Interviewer: What surface does the binder cover?

Designer: A largely helical patch, with adjoining loops, on a DNA breaking-rejoining protein from Edwardsiella. It exposes aromatic and aliphatic side chains alongside backbone groups that can form hydrogen bonds.

Interviewer: The target sequence, possibly a single domain, is: MPEYFAFFIKAKKQSGQQDMLFCCQADSVRVAYSQLYRALTASALHLDDYFTPRRTPLPIGIKLPAEGKLDRAFCRRYHLVGDRWLKRPRPVC

The starting nanobody, numbered sequentially rather than by an antibody scheme, is: QVQLVESGGGLVQAGGSLRLSCAASRRLNPRSVMAWFRQAPGKEREFVAKIPWSSGSTTYGDSVKGRFTISRDKGKNTVYLQMDSLKPEDTAVYYCAAIDFDISEDGMNFKTYWGQGTQVTVSS

Modelled complex:
């Protein structure tokens, strides 16, 4: 039975890059990491700009980004606090 | 621990060709990815090409597609960059990189090793 997986790929402070979330369905965590590996190796990313991916809890009550893609837009809108994804506060206009 | 040694850089006229080599100090893991990056003065480091060691499935940066070819020789632990139809804007220091992946049910880790770089200068 396939499960949903989410991986957080945090950018290093000095890199100027944005954090990413990768979501997928897989029969096991090992298969999920294989899907992430393929996405990372097919990308033009400078991987030295990022920390190693970490499995995270799934966003609860939040629309997931598309499966199989390294998504930055989600991480611009949401951040991980403890084990929950919360909407980022917007600056006061 | 892997050391990478680039060679084959130099001065070449526009329209010419060069072949860069990058030799690894030890056998690369099957999940390793070899890559070339370049950096011109005053510019950010630019992705050029990569080749996963096992699959050989290449990926190229948009500025070099159709002109550059990455390849590897597993027996020699060496990756190559064939650069054809060179332009003055290809002038840069070219860096070889090896990205090692370690994947288990406990997580994924990767570590990037960099060469010292080799200068490529394309005169008009």
């Amino acid at each position: 039975m396939p499960e949903y997986f989410a991986f957080f790929i945090k950018a290093k402070k000095q890199s100027g890059q944005q954090d990413m979330l990768f979501c997928c369905q897989a029969d096991s965590v090992r298969v999920a990491y294989s899907q992430l590996y393929r996405a990372l190796t097919a990308s033009a990313l400078h991987l030295d700009d990022y920390f190693t991916p970490r499995r995270t809890p799934l966003p609860i009550g939040i629309k997931l980004p598309a499966e199989g893609k390294l998504d930055r837009a989600f991480c611009r809108r949401y951040h991980l606090v403890g084990d929950r994804w919360l909407k980022r506060p917007r600056p006061v206009c | 621990q892997v050391q990478l040694v680039e060679s084959g850089g130099g001065l070449v006229q526009a329209g010419g060709s060069l072949r860069l080599s990058c030799a690894a100090s030890r056998r690369l893991n099957p999940r390793s990815v070899m890559a070339w990056f370049r950096q011109a003065p005053g510019k950010e480091r630019e992705f050029v090409a990569k080749i996963p060691w096992s699959s050989g499935s290449t990926t190229y940066g948009d500025s070099v597609k159709g002109r550059f070819t990455i390849s590897r020789d597993k027996g020699k632990n060496t990756v190559y960059l064939q650069m054809d139809s060179l332009k003055p804007e290809d002038t840069a220091v070219y860096y070889c990189a090896a990205i090692d992946f370690d994947i288990s049910e406990d997580g994924m880790n990767f570590k990037t090793y960099w060469g010292q770089g080799t200068q490529v200068t394309v005169s008009s």

What kind of evidence do we have?

Designer: Every structure and outcome here is computed, with nothing measured in an experiment. Each round is compared with the template, meaning the best design so far.

Interviewer: We begin in the binder's CDR3 loop. What comes of Met108 to Phe together with Phe110 to Trp?

Designer: The pair is predicted to be helpful and enters the template. Phe108 keeps methionine's contacts with target Tyr33, Leu36, Tyr37, Leu40 and Pro53. Trp110 still meets target Leu47, Thr52 and Pro53, but its larger ring also reaches Leu40 and Tyr50, and it hydrogen bonds to the Leu47 backbone. Binder Asn109 gains a bond to target Thr52. This round alone cannot divide the credit.

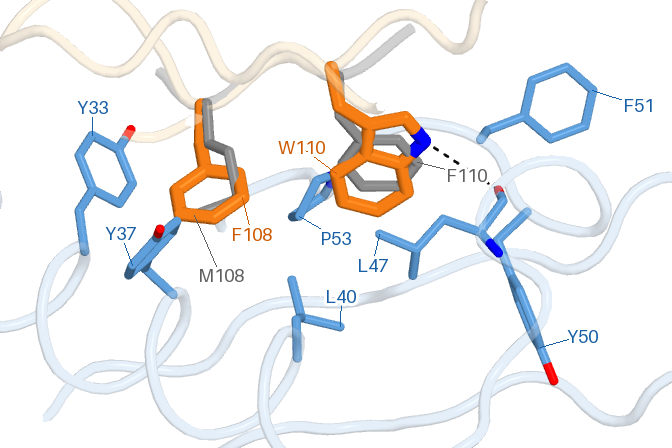
Met108 to Phe and Phe110 to Trp, with old side chains gray, new ones orange, and target residues including Tyr37, Leu40 and Leu47 blue. Here and below, any dashes link polar atoms that lie close in one sampled model; a bond that most other predictions lack is treated as absent in the text.

Interviewer: What about Phe101 to Val in the same loop?

Designer: It scores below the template, so Phe101 stays. The ring spans target Tyr37, Thr41 and Leu47, whereas valine reaches only Tyr37. Hydrogen bonds from binder Asn109 and Trp114 also disappear. Valine may be too small here.

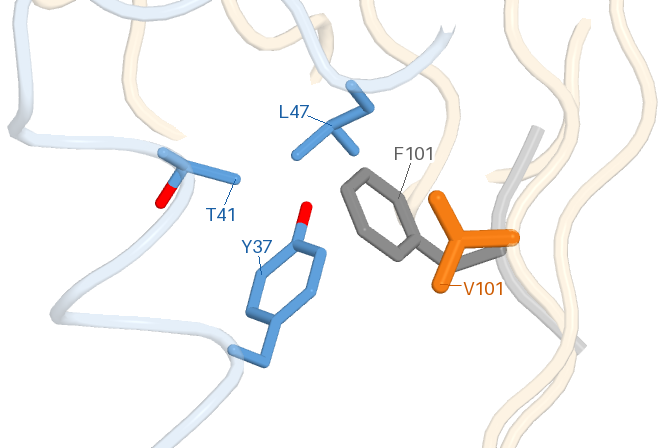
Phe101 to Val beside target Tyr37, Thr41 and Leu47.

Interviewer: And Ile103 to Trp, also in CDR3?

Designer: The modelled interface improves, and Trp103 is carried forward. Isoleucine lies against target Tyr33 and Tyr37; tryptophan keeps both and adds Ser34. Its broad ring probably covers this helix face more fully, although binder Asn109 loses its hydrogen bond.

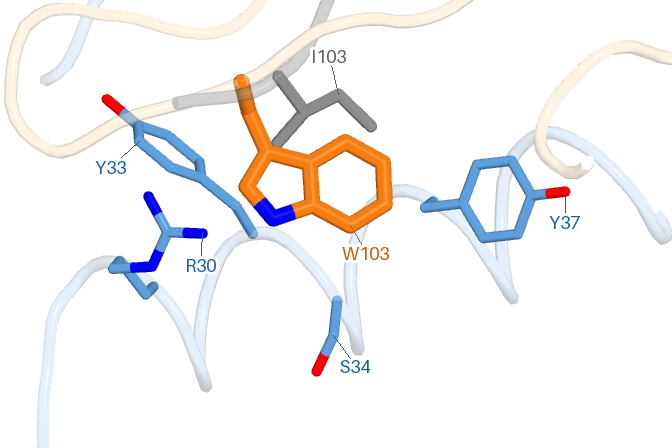
Ile103 to Trp with target Arg30, Tyr33, Ser34 and Tyr37.

Interviewer: How does the binder respond to Phe101 to Asp?

Designer: It is predicted to bind far worse, and the template stands. Phenylalanine now touches target Tyr37, Leu40, Thr41 and Leu47. The aspartate variant cannot be placed reliably, so I can only infer that a short, charged side chain is costly in these mostly nonpolar surroundings.

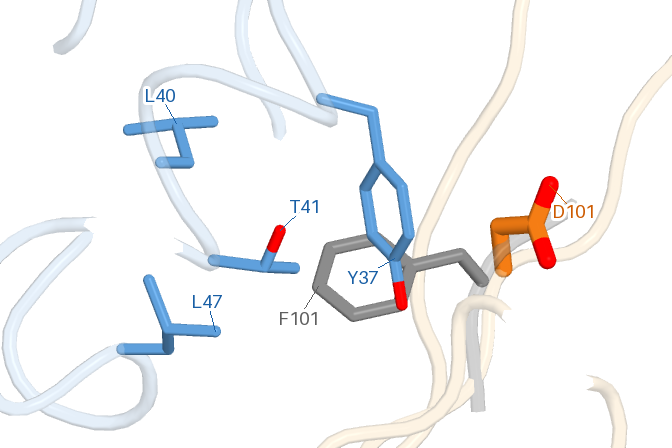
Phe101 to Asp, shown with target Tyr37, Leu40, Thr41 and Leu47.

Interviewer: And Phe101 to Leu?

Designer: That is predicted to be harmless, though without a gain, so phenylalanine remains. Leucine retains only target Tyr37, just as valine does, so the contacts don't explain their different outcomes. Its extra hydrophobic bulk may matter.

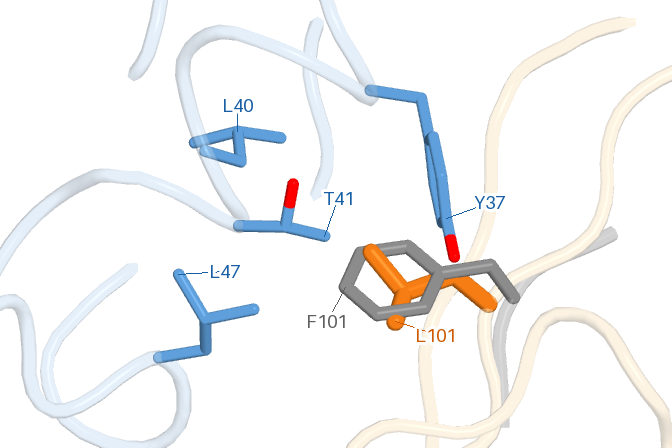
Phe101 to Leu near target Tyr37, Leu40, Thr41 and Leu47.

Interviewer: Suppose the binder takes Val33 to Ala in CDR1, plus Phe108 to His.

Designer: It is much less likely to bind, by the model, and neither substitution is kept. In the template, Val33 touches target Thr41 and Phe108 sits among hydrophobic side chains. The variant has no dependable modelled arrangement. A smaller residue at 33, a more polar ring at 108, or both could be responsible.

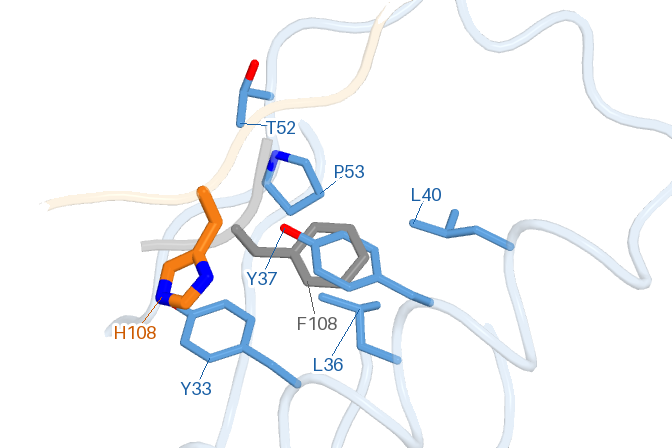
Phe108 to His with target Tyr33, Leu36, Tyr37, Leu40 and Pro53.

Interviewer: What about Val33 to Ser, with Lys50 to Phe in the binder's CDR2?

Designer: That scores far below the template and is dropped. Serine only grazes target Thr41. Phenylalanine keeps lysine's contact with Thr41 but cannot replace its hydrogen bonds to the target backbone at Leu40 and Ser43. Either loss might matter, and a new salt bridge from binder Glu105 to target Arg30 does not compensate.

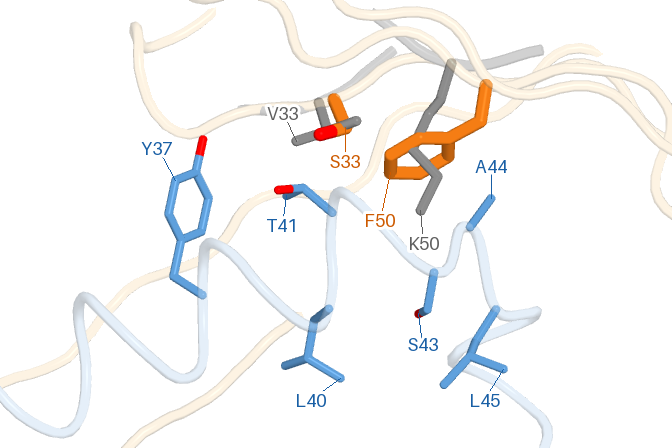
Val33 to Ser and Lys50 to Phe near target Leu40, Thr41 and Ser43.

Interviewer: And binder Val33 to Thr with Phe108 to Tyr?

Designer: The modelled interface deteriorates sharply, so the template is unchanged. Threonine makes only marginal contact with target Tyr37 and Thr41. Tyr108 trades packing against target Tyr37 for a hydrogen bond to its backbone, and binder Thr112 loses contact with target Asp48. Both substitutions put a hydroxyl where a nonpolar group sits, but their effects can't be separated.

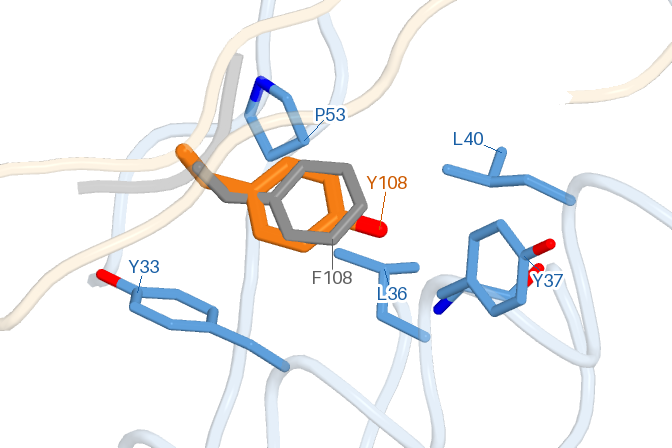
Phe108 to Tyr among target Tyr33, Leu36, Tyr37, Leu40 and Pro53.

Interviewer: What does Phe108 to Trp do on its own?

Designer: It is predicted to be very harmful and is set aside. Tryptophan touches the same target residues as phenylalanine, but binder Trp110 loses target Phe51 and Thr52, and binder Glu105 loses target Val29. Despite new contacts from binder Ile99 and Asn109, the larger ring seems to disturb how the loop sits.

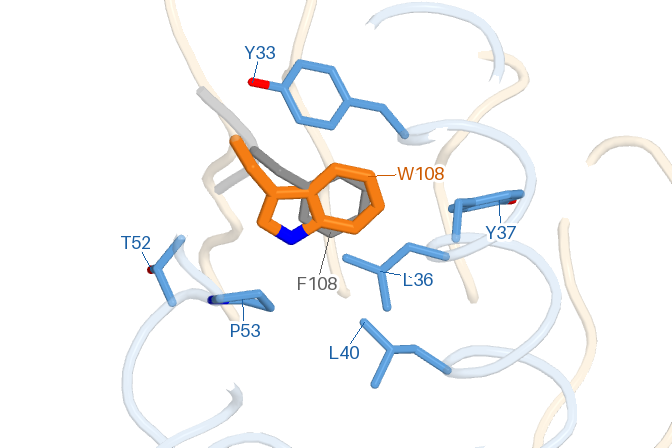
Phe108 to Trp with target Tyr33, Tyr37, Leu40, Thr52 and Pro53.

Interviewer: And Phe108 to Asn?

Designer: This variant is predicted to bind far worse, so Phe108 stays. There is no trustworthy placement to inspect. A small amide is presumably a poor match for the target's leucines, tyrosines and proline around the phenyl ring.

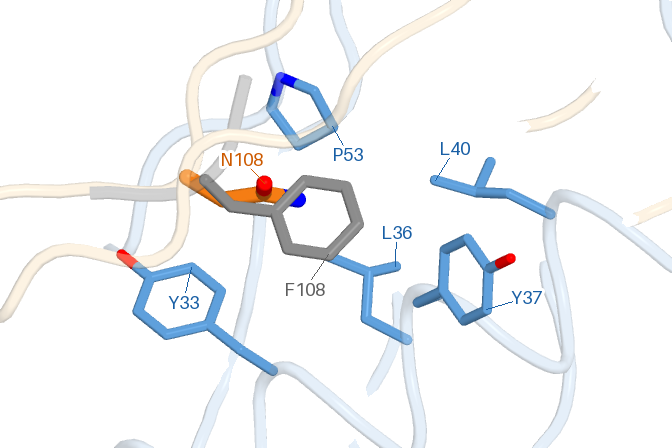
Phe108 to Asn, shown with target Tyr33, Leu36, Tyr37, Leu40 and Pro53.

Interviewer: Back in CDR2, how does Lys50 to Arg fare?

Designer: It scores about level with the template and isn't adopted. Arginine still touches target Thr41 and bonds to the target backbone, at Ser43 and Leu45 instead of Leu40 and Ser43. One hydrogen bond donor apparently stands in for another. Added contacts from binder Val33, Arg45 and Ile99 bring no clear benefit.

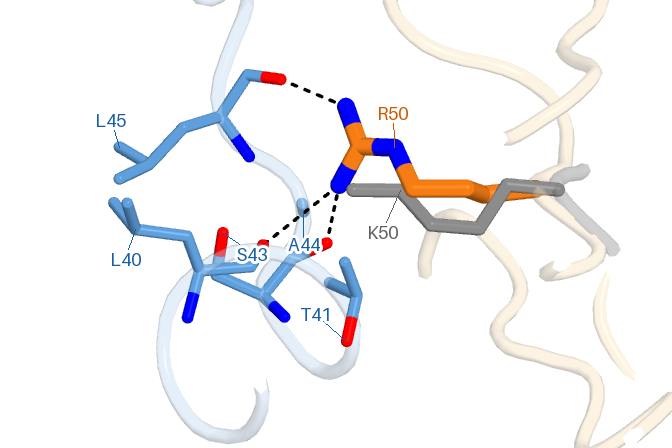
Lys50 to Arg beside target Leu40, Thr41, Ser43 and Leu45.

Interviewer: What about Gly107 to Ser in CDR3?

Designer: The prediction is essentially unchanged, and glycine stays. Either residue merely brushes target Tyr33, so there seems little to gain or lose.

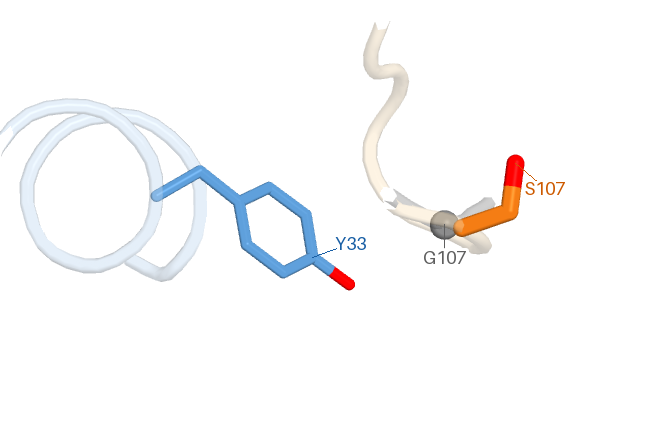
Gly107 to Ser near target Tyr33.

Interviewer: And binder Lys50 to Asn?

Designer: That is predicted to bind better and becomes the template. Asparagine gives up lysine's bonds to target Leu40 and Ser43 and bonds to the Thr41 backbone, as binder Thr59 now does too. Binder Val33 gains target Tyr37 and binder Arg45 gains target His46, while binder Thr112 stops packing against target Asp48. The Val33 and Arg45 gains also appear with arginine, so the bonding around Thr41 is the likelier explanation.

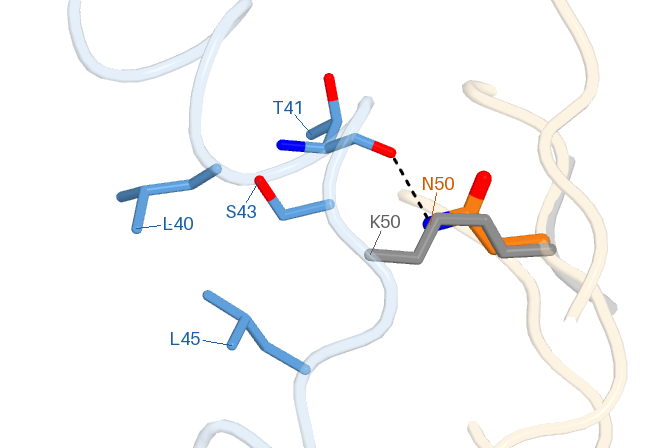
Lys50 to Asn with target Leu40, Thr41, Ser43 and Leu45.

Interviewer: In CDR1, what follows from Pro30 to Val?

Designer: It is predicted to be neutral, and proline is retained. Both residues sit at the fringe, scarcely reaching target Tyr37.

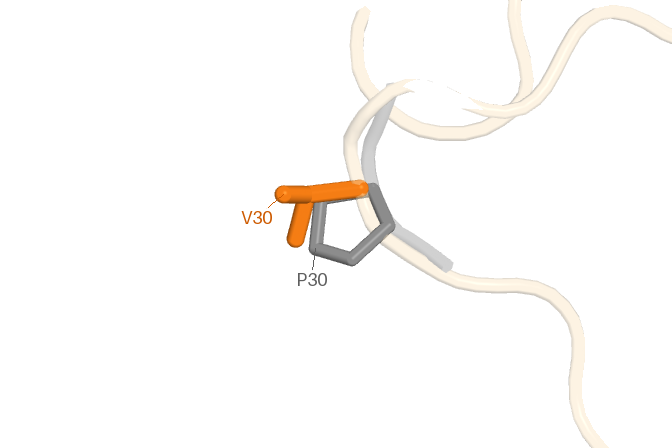
Pro30 to Val, with no target residue close enough to be drawn.

Interviewer: How about Asn109 to Lys in CDR3?

Designer: The design is about as likely to bind, by the model, so Asn109 remains. In this template it only skims target Thr52, and lysine does the same, finding no partner for its charge.

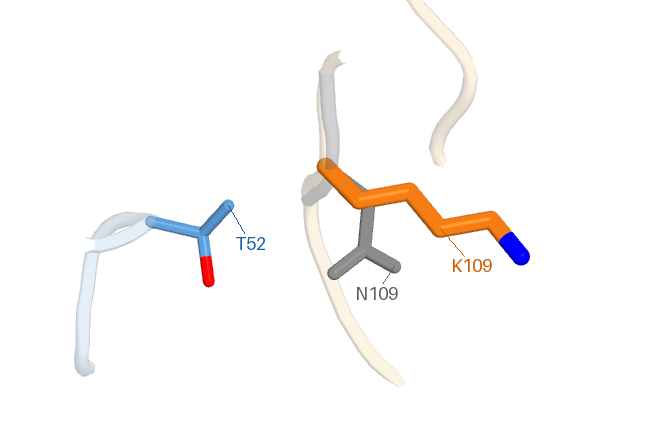
Asn109 to Lys near target Thr52.

Interviewer: What happens with Phe108 to Met, restoring the binder's starting residue?

Designer: The modelled interface holds steady, and the template keeps phenylalanine. Methionine loses target Leu40 but retains Tyr33, Leu36, Tyr37 and Pro53, while binder Trp103 gains a bond to the backbone of target Arg30. This suggests Trp110 supplies the first round's gain, although the design now differs elsewhere.

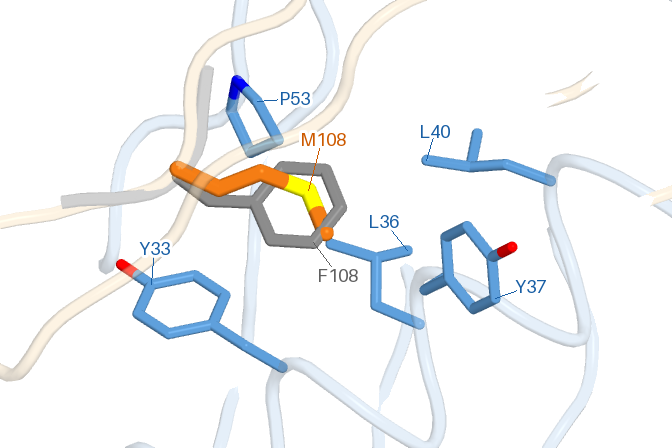
Phe108 to Met among target Tyr33, Leu36, Tyr37, Leu40 and Pro53.

Interviewer: And Arg31 to Ser in CDR1?

Designer: It scores much the same and isn't carried forward. The hydrogen bond to target Tyr37 comes from the binder's backbone, which serine supplies just as well.

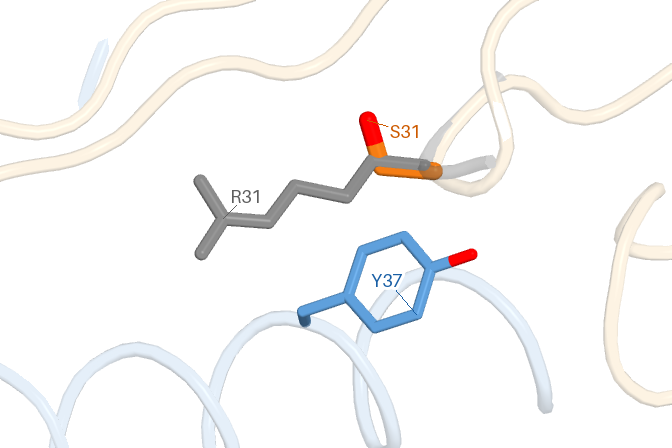
Arg31 to Ser beside target Tyr37.

Interviewer: What about binder Val33 to Ile, with Pro52 to Phe in CDR2?

Designer: Together they are predicted to be very harmful, and both are discarded. Phe52 rests against target Tyr37 and Thr41, which proline hardly reaches, but Ile33 keeps only Thr41 and loses Tyr37. Binder Thr59 loses its bond to target Thr41 and its contact with Ala42, and binder Trp114 shifts its packing from target His46 to Asp48. Crowding is plausible, though neither substitution can be singled out.

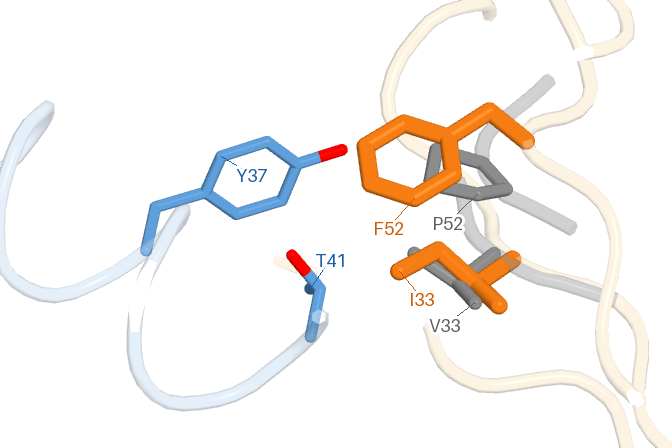
Val33 to Ile and Pro52 to Phe with target Tyr37 and Thr41.

Interviewer: Which design comes out best overall?

Designer: The one combining Lys50 to Asn, Ile103 to Trp, Met108 to Phe and Phe110 to Trp. It scores far above the start, with a confidently predicted interface.

Its sequence is: QVQLVESGGGLVQAGGSLRLSCAASRRLNPRSVMAWFRQAPGKEREFVANIPWSSGSTTYGDSVKGRFTISRDKGKNTVYLQMDSLKPEDTAVYYCAAIDFDWSEDGFNWKTYWGQGTQVTVSS

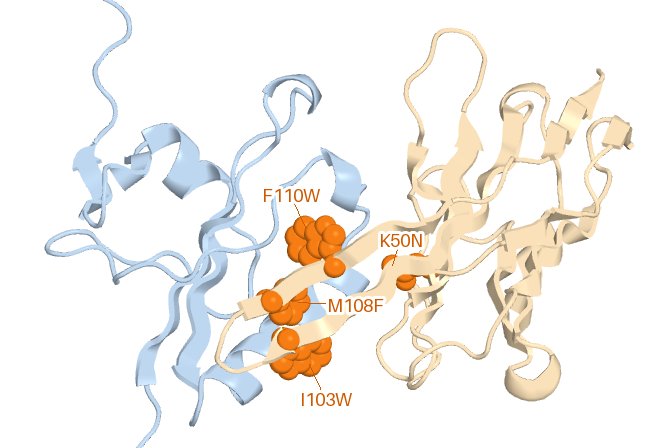
The whole final complex, with the target pale blue, the binder pale orange and side chains that differ from the start as orange spheres.

Interviewer: So what does this target want from a binder?

Designer: The predictions favor a hydrophobic CDR3 face with carefully matched sizes. Tryptophan suits binder position 103, over target Tyr33 and Tyr37, and probably 110, where it combines broad packing with a bond to the backbone of target Leu47. Binder position 101 does best with phenylalanine or leucine, and 108 with phenylalanine or methionine.

Beside that face, they favor a hydrogen bond donor at binder position 50 to meet the target backbone, with asparagine ahead of lysine and arginine. Framework residues Phe37, Arg45, Phe47 and Trp114 cover the target's Ala44, His46 and Asp48, though no round varies them. Binder positions 30, 31, 107 and 109 each tolerate the substitution tried.

They disfavor valine or aspartate at binder position 101, and tryptophan or asparagine at 108. Histidine or tyrosine at 108 and phenylalanine at 50 or 52 are suspect, but each appears only alongside a change to binder Val33. All those pairs score far below their templates, so keeping that valine is prudent, even though its own contribution is unresolved.